# A minibinder against a RelE/StbE family toxin

The starting design was a 92-residue minibinder, a helical body with a long acidic tail, modelled against a RelE/StbE family addiction module toxin from the Terrabacteria group. Nothing here was measured: all structures and outcomes were computed.

Target sequence: MNYQIKFIPEALNDMKRLDHSVQPQVVKGIQKVSQNPVSINQGGYGKPLGNKDGTNLAGLYKIKFRGIGIRVVYSVEEHDGVMNIIVVSVRADNQVYQEAAKRRTKHDL

Starting binder sequence: MVKEFMKKVKAGTASEDEKLMFLIQLAQQDDTIALVKELLSELEKAGFKGSDFYNFAESWLKSLQVFNVDEDSDDGDGKNGYDDDPYDAENQ

Modelled complex:
Amino acid sequence: MNYQIKFIPEALNDMKRLDHSVQPQVVKGIQKVSQNPVSINQGGYGKPLGNKDGTNLAGLYKIKFRGIGIRVVYSVEEHDGVMNIIVVSVRADNQVYQEAAKRRTKHDL
Amino acid sequence: MVKEFMKKVKAGTASEDEKLMFLIQLAQQDDTIALVKELLSELEKAGFKGSDFYNFAESWLKSLQVFNVDEDSDDGDGKNGYDDDPYDAENQ
């Protein structure tokens, strides 16, 4: 079951900032997850995010590319079969997750 | 899909964003490497060898040929509460 992958404009800009040799690695990893992007608790690949320090990420998921130090944050529209890519970042800190919450609210995801 | 996108390339109407989005679309296919090789061949036939887009696609091909998605994707880190990510729902 392959979900349609959609990048919000800010996430496409994130991709453009990556080195060209890294971009295909990220996309192929997202493609793998898109086969079942729902929560790991439901048998999918999705690692759920939650609430911390006034930042609400409940309902969002992450992908962590350990070898290249990249995090991807996404949401899922199960009814329509869509996986929305919200953030692609080389960072692994609070700024990444605060940005994800901001983008989620902006795009009503 | 490659030959259809080449119409935009030949017409000069493919933006840099559209070129990246097209490569992302190819990478979502099971036969990604074959599709990128086809793109490089079509670009060469059309006289674009050595162009920025040709070199961009060639860089993608090189990366795709050495990348192992099953080792590089995040399926095995931090599952049982040892993940150091403070925003994981399991740490809430």

Binder helix 2 laid L20, M21 and I24 across a patch formed by target F7, L12, K16 and V27. Helix 4, including W60, ran along the target from H20 to K28. The tail formed salt bridges with target K32, K62 and K64, and its Y87 and A89 made backbone hydrogen bonds with target G50 and P48.

Each round was compared with the baseline, the best design up to that point. All edits were in the binder.

## 1. D75Y/D83Y

D75Y/D83Y scored level with the starting baseline and was not kept. In the tail, Y75 reached target Y45, while Y83 gave up salt bridges with target K62 and K64 to lean on K47. The new packing may have offset the lost charge pairing.

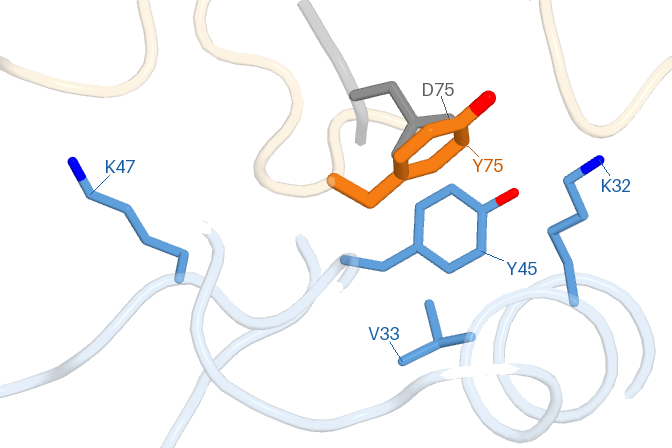
D75Y near target K32, V33, Y45 and K47, with the old side chain gray, the new one orange and target residues blue. These views use one predicted model apiece and draw its polar contacts as dashes; the text counts only contacts that most of the models share.

## 2. D75E/K79M

D75E/K79M scored about the same as the baseline, which stayed in place. E75 found no lasting partner. M79, unlike the lysine it replaced, settled against target K32, Y45, I63 and F65. The contacts did not explain why this brought no gain.

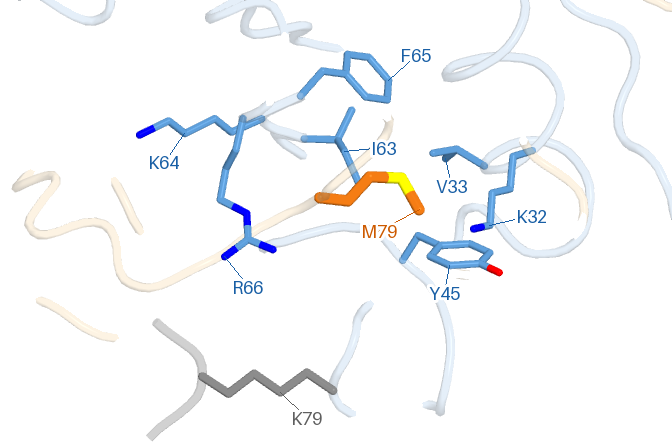
K79M near target K32, Y45, I63 and F65, with the old binder laid onto the new pose.

## 3. W60Y/A89D

W60Y/A89D scored below the baseline and was dropped. On helix 4, Y60 lost the tryptophan's hydrogen bond to target Q23 and lay against P24, V27 and K28. In the tail, D89 let go of target P48 and L49. The whole pose also shifted, so neither edit could be blamed alone.

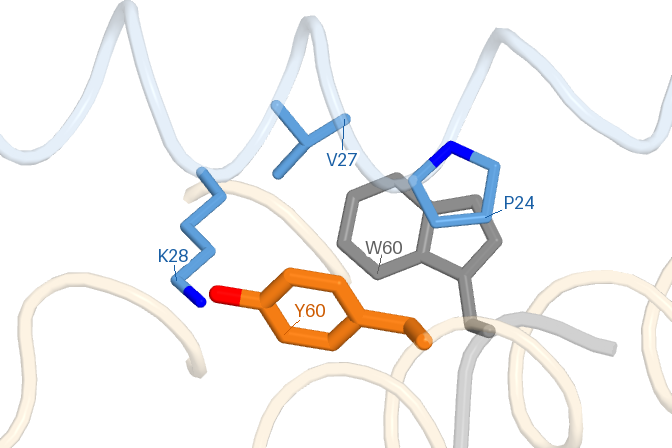
W60Y beside target P24, V27 and K28, with the old binder laid onto the new pose.

## 4. A27N/D74Q/D77Q/D84Y

The combination A27N/D74Q/D77Q/D84Y scored below the baseline and was set aside. N27 on helix 2 lost a backbone hydrogen bond to target K28. Q74 traded backbone pairing with target K64 for contact with G29 and F65. Binder Q77 lost the salt bridge to target K64 but gained a backbone bond to R66, and binder position 84 remained unengaged. Removing negative charge beside this basic surface may have contributed.

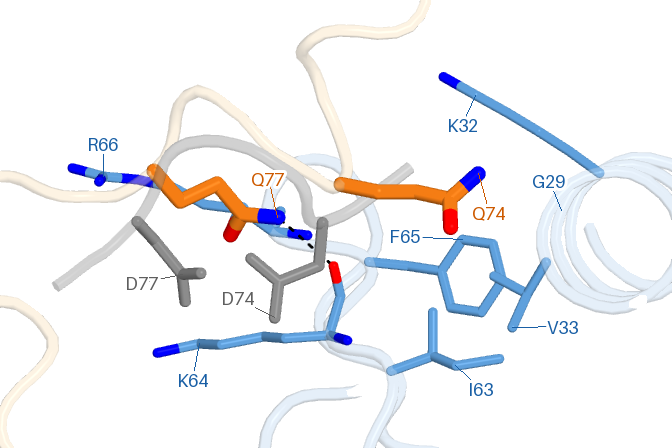
D74Q/D77Q near target G29, K64, F65 and R66.

## 5. D72L/S73I

D72L/S73I scored far above the baseline and replaced it. In the tail, D72 had only grazed the target, and S73 had hydrogen-bonded to target K32. Now L72 rested on target Q25, K28 and F65, while I73 fitted among target G29, V33, I63 and F65. Both made backbone hydrogen bonds to target R66. The aliphatic pair probably buried a nonpolar patch that the polar residues had covered poorly.

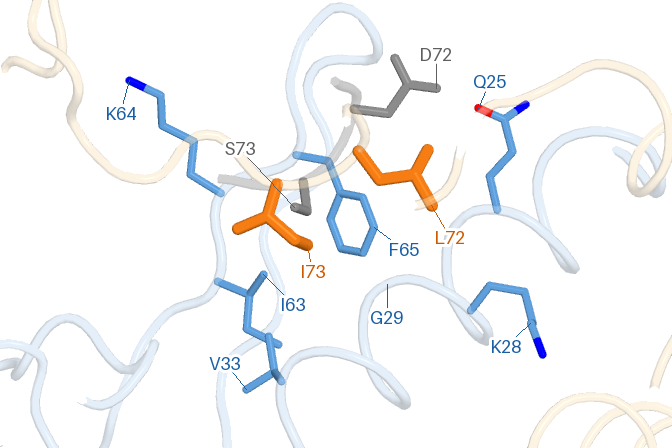
D72L/S73I among target Q25, K28, G29, V33, I63 and F65.

## 6. L20V/I73Y

With L20V/I73Y, the design scored far below the baseline, and neither edit was kept. On helix 2, the shorter V20 still touched target K16 but no longer reached L12 or M15. Binder Y73 exchanged target G29 and I63 for Y45 and lost its backbone bond to R66, while binder D74 lost its backbone pairing with target K64. Valine may have been too small for its site, tyrosine too bulky, or both.

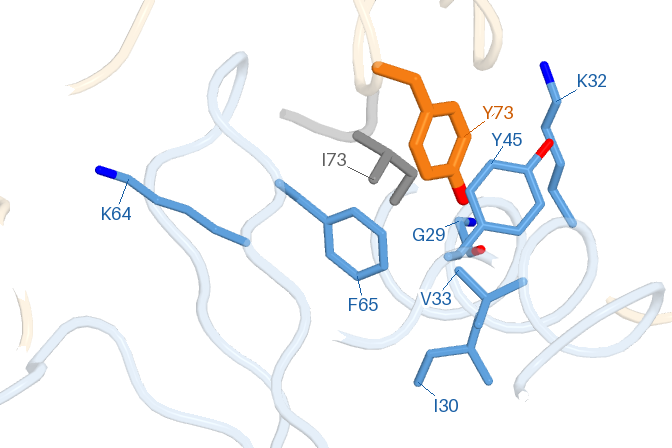
I73Y near target G29, V33, Y45, K64 and F65.

## 7. F56Q/D77Y

F56Q/D77Y scored above the baseline and was carried forward. On helix 4, Q56 stayed against target H20 and added a hydrogen bond to Q23, which a phenyl ring could not offer. In the tail, Y77 replaced a salt bridge to target R66 with contact at I40. Either change could have supplied the gain.

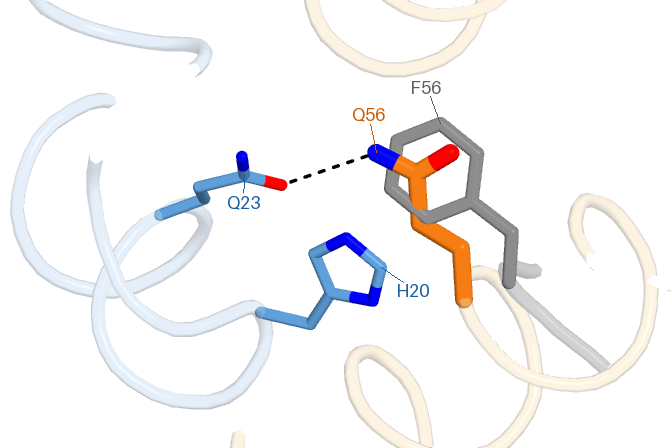
F56Q beside target H20 and Q23.

## 8. S63A/F67I

S63A/F67I scored on a par with the baseline and was not adopted. A63 on helix 4 still touched target S21, but had no hydroxyl to bond to its backbone. Just past that helix, I67 retained target P24 and Q25 but not K28. Neither lost interaction appeared essential.

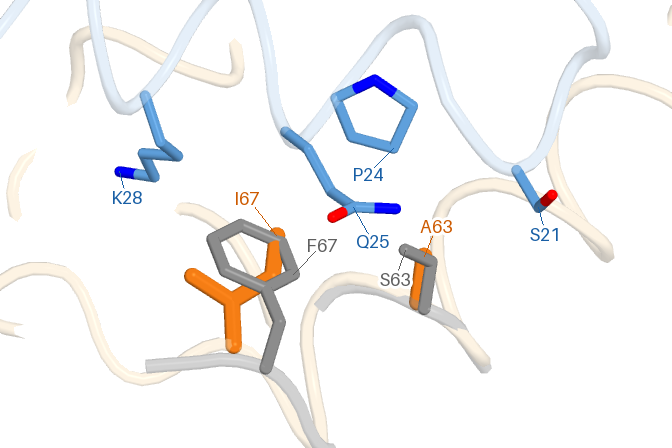
S63A/F67I along target S21, P24, Q25 and K28.

## 9. Y87F/A89I

Y87F/A89I scored much like the baseline, which was retained. Near the tail's end, F87 lost contact with target N94, including a hydrogen bond, but its ring stayed among target K52, T55, L57 and Y97. Binder I89 reproduced the alanine's contacts. Both backbone pairings survived, suggesting that they and the ring mattered more than the hydroxyl.

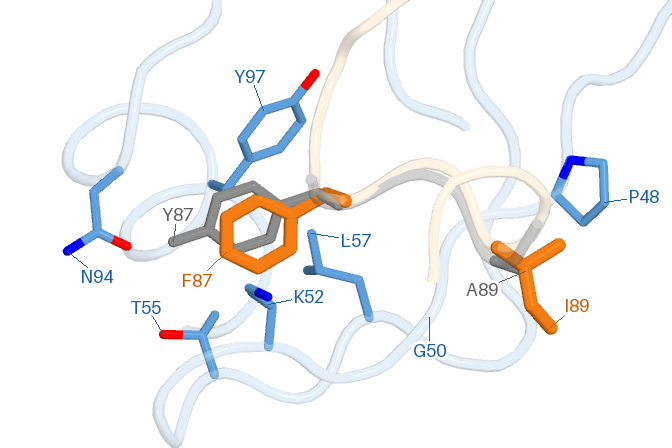
Y87F/A89I near target P48, G50, K52, T55, L57, N94 and Y97.

## 10. L20Q/S59L/E71Y/Y77Q

L20Q/S59L/E71Y/Y77Q scored far below the baseline and was discarded. Q20 lost target L12 and M15, L59 left target H20, and Q77 left target I40. Binder Y71 preserved the backbone bond to target R66. The loss at position 20 echoed round 6 and suggested a need for leucine's nonpolar reach, although the other edits may have shared the cost.

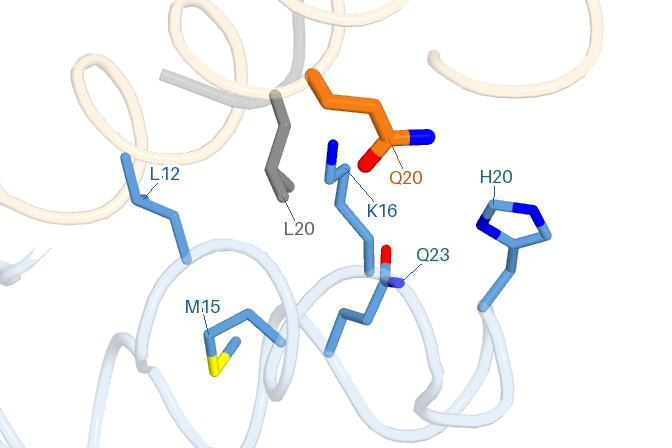
L20Q near target L12, M15 and K16.

## 11. Q28L/T32P/F67M/D75Y

Q28L/T32P/F67M/D75Y scored above the baseline and took its place. On helix 2, L28 kept the glutamine's contacts and added packing against target V27 and Q31. P32 on helix 3 surrendered a hydrogen bond to target K28. Binder M67 covered the same residues as the phenylalanine, and Y75 met target Y45. Broader nonpolar contact plausibly helped, but no edit was isolated, and D75Y had also been part of a neutral pair in round 1.

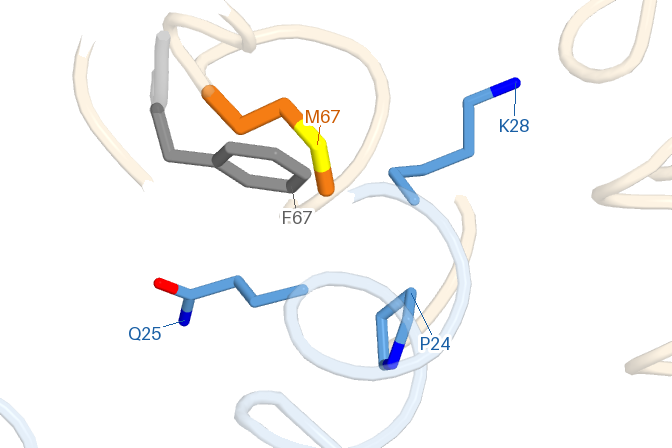
F67M against target P24, Q25 and K28.

## 12. W60S/L64F

W60S/L64F scored below the baseline and went no further. W60 had spanned target Q23, P24 and V27, whereas the small serine merely brushed P24. Hydrogen bonds to target Q23 from binder positions 56 and 60 disappeared. Since F64 kept the leucine's partners, target P24 and K28, losing the indole seemed the likelier cause.

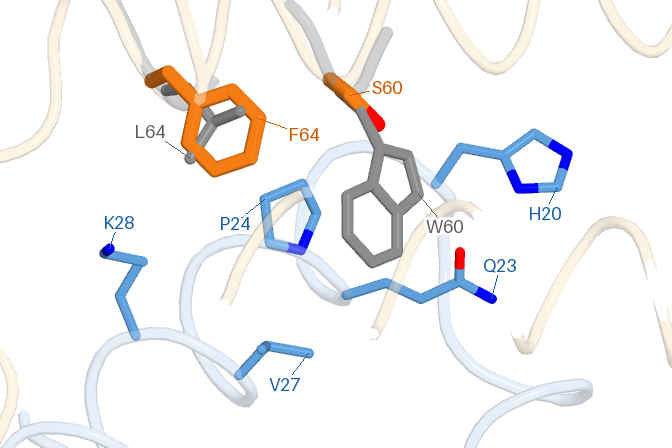
W60S/L64F near target Q23, P24, V27 and K28.

## 13. Q56H/M67I

Q56H/M67I scored even with the baseline and was not taken up. Like glutamine, H56 lay against target H20 and hydrogen-bonded to Q23. Like methionine, I67 covered target P24, Q25 and K28. Each replacement apparently supplied similar enough chemistry.

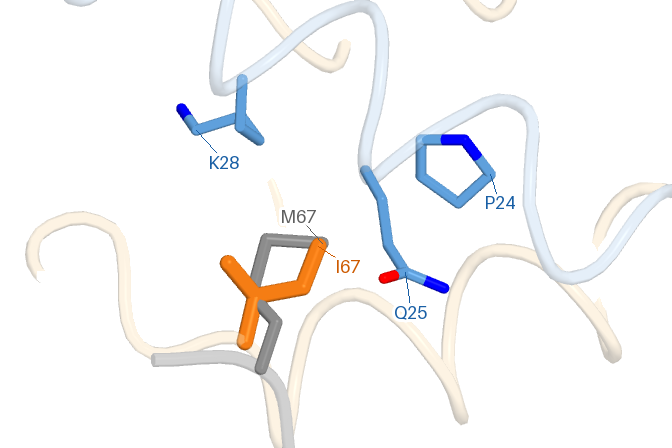
M67I against target P24, Q25 and K28.

## 14. M67L/A89E

The pair M67L/A89E scored about level, leaving the baseline unchanged. L67 retained target Q25 and K28 but not P24. Binder E89 kept the alanine's backbone bond to target P48 and its contact with P48 and L49, consistent with a site held largely through the main chain.

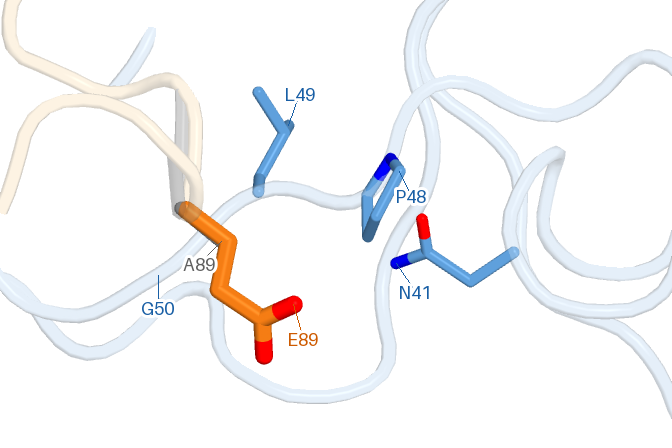
A89E near target N41, P48, L49 and G50.

## 15. P32A/A89E

P32A/A89E scored close to the baseline, so neither edit was carried forward. P32 had only skimmed target K28, and A32 made no lasting contact. E89 again preserved the alanine's interactions. Its tolerance here and in round 14 argued against negative charge alone explaining round 3.

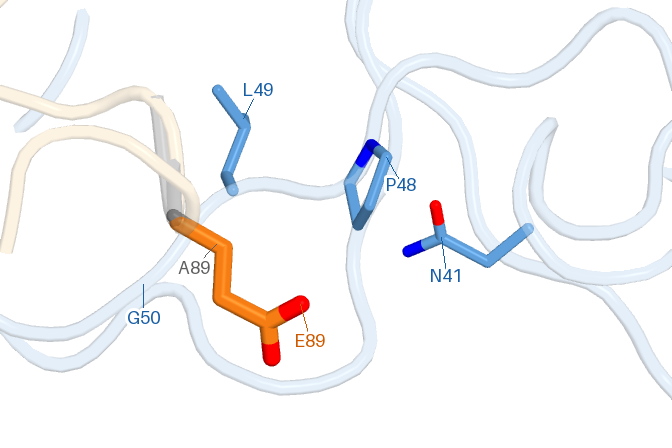
A89E beside target P48, L49 and G50.

## 16. L20V/I24L/W60N/D88Y

L20V/I24L/W60N/D88Y scored far below the baseline and was rejected. V20 again lost target L12 and M15, and L24 moved from target F7 to M15 and Q23. Binder N60 bonded to the backbone of target H20 but lost Q23 and V27. In the tail, Y88 forfeited salt bridges with target K47 and K62. Losses along both helices and the tail probably compounded one another.

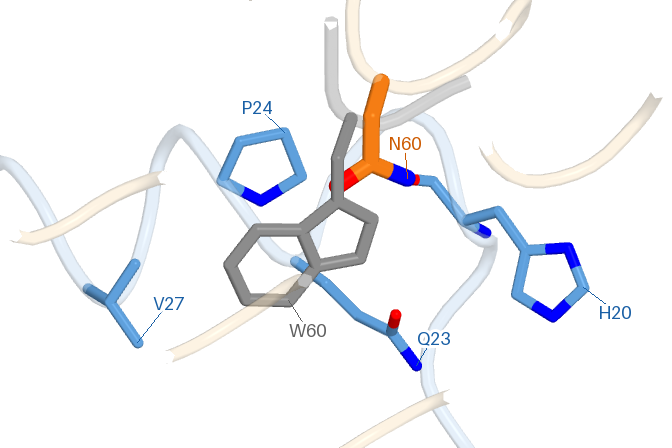
W60N near target H20, Q23, P24 and V27.

## The final design

The best design was the baseline set in round 11, which scored far above the start and had a confidently predicted interface. It carried Q28L/T32P/F56Q/F67M/D72L/S73I/D75Y/D77Y.

Final binder sequence: MVKEFMKKVKAGTASEDEKLMFLIQLALQDDPIALVKELLSELEKAGFKGSDFYNQAESWLKSLQVMNVDELIDYGYGKNGYDDDPYDAENQ

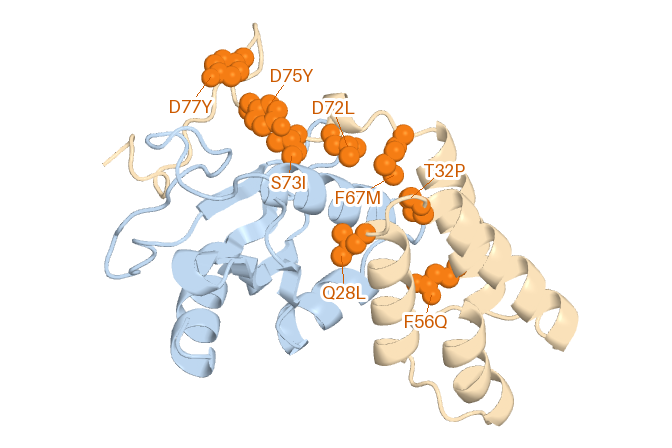
The final complex, with the target pale blue, the binder pale orange and side chains that differ from the start as orange spheres.

## What the target wanted from a binder

Most clearly, the predictions favored aliphatic side chains at binder positions 72 and 73, covering the patch around target G29, I63 and F65 while the tail's backbone paired with target K64 and R66. On the helices, they favored leucine at 20 against target L12 and M15, and tryptophan at 60 across target Q23, P24 and V27. A hydrogen-bonding side chain at 56 and leucine at 28 each accompanied a gain.

Along the tail, the best design kept acids at 74, 83, 85 and 88 facing target lysines, and an aromatic ring at 87. Binder position 67 accepted several hydrophobic residues, and 89 accepted alanine, isoleucine or glutamate, each preserving the backbone bond to target P48.

The predictions disfavored variants with a shorter or polar residue at 20, a smaller one at 60, tyrosine at 73, or several tail acids removed at once. Because edits always came in groups, these preferences remained inferences, firmest where the same loss recurred, at positions 20 and 60.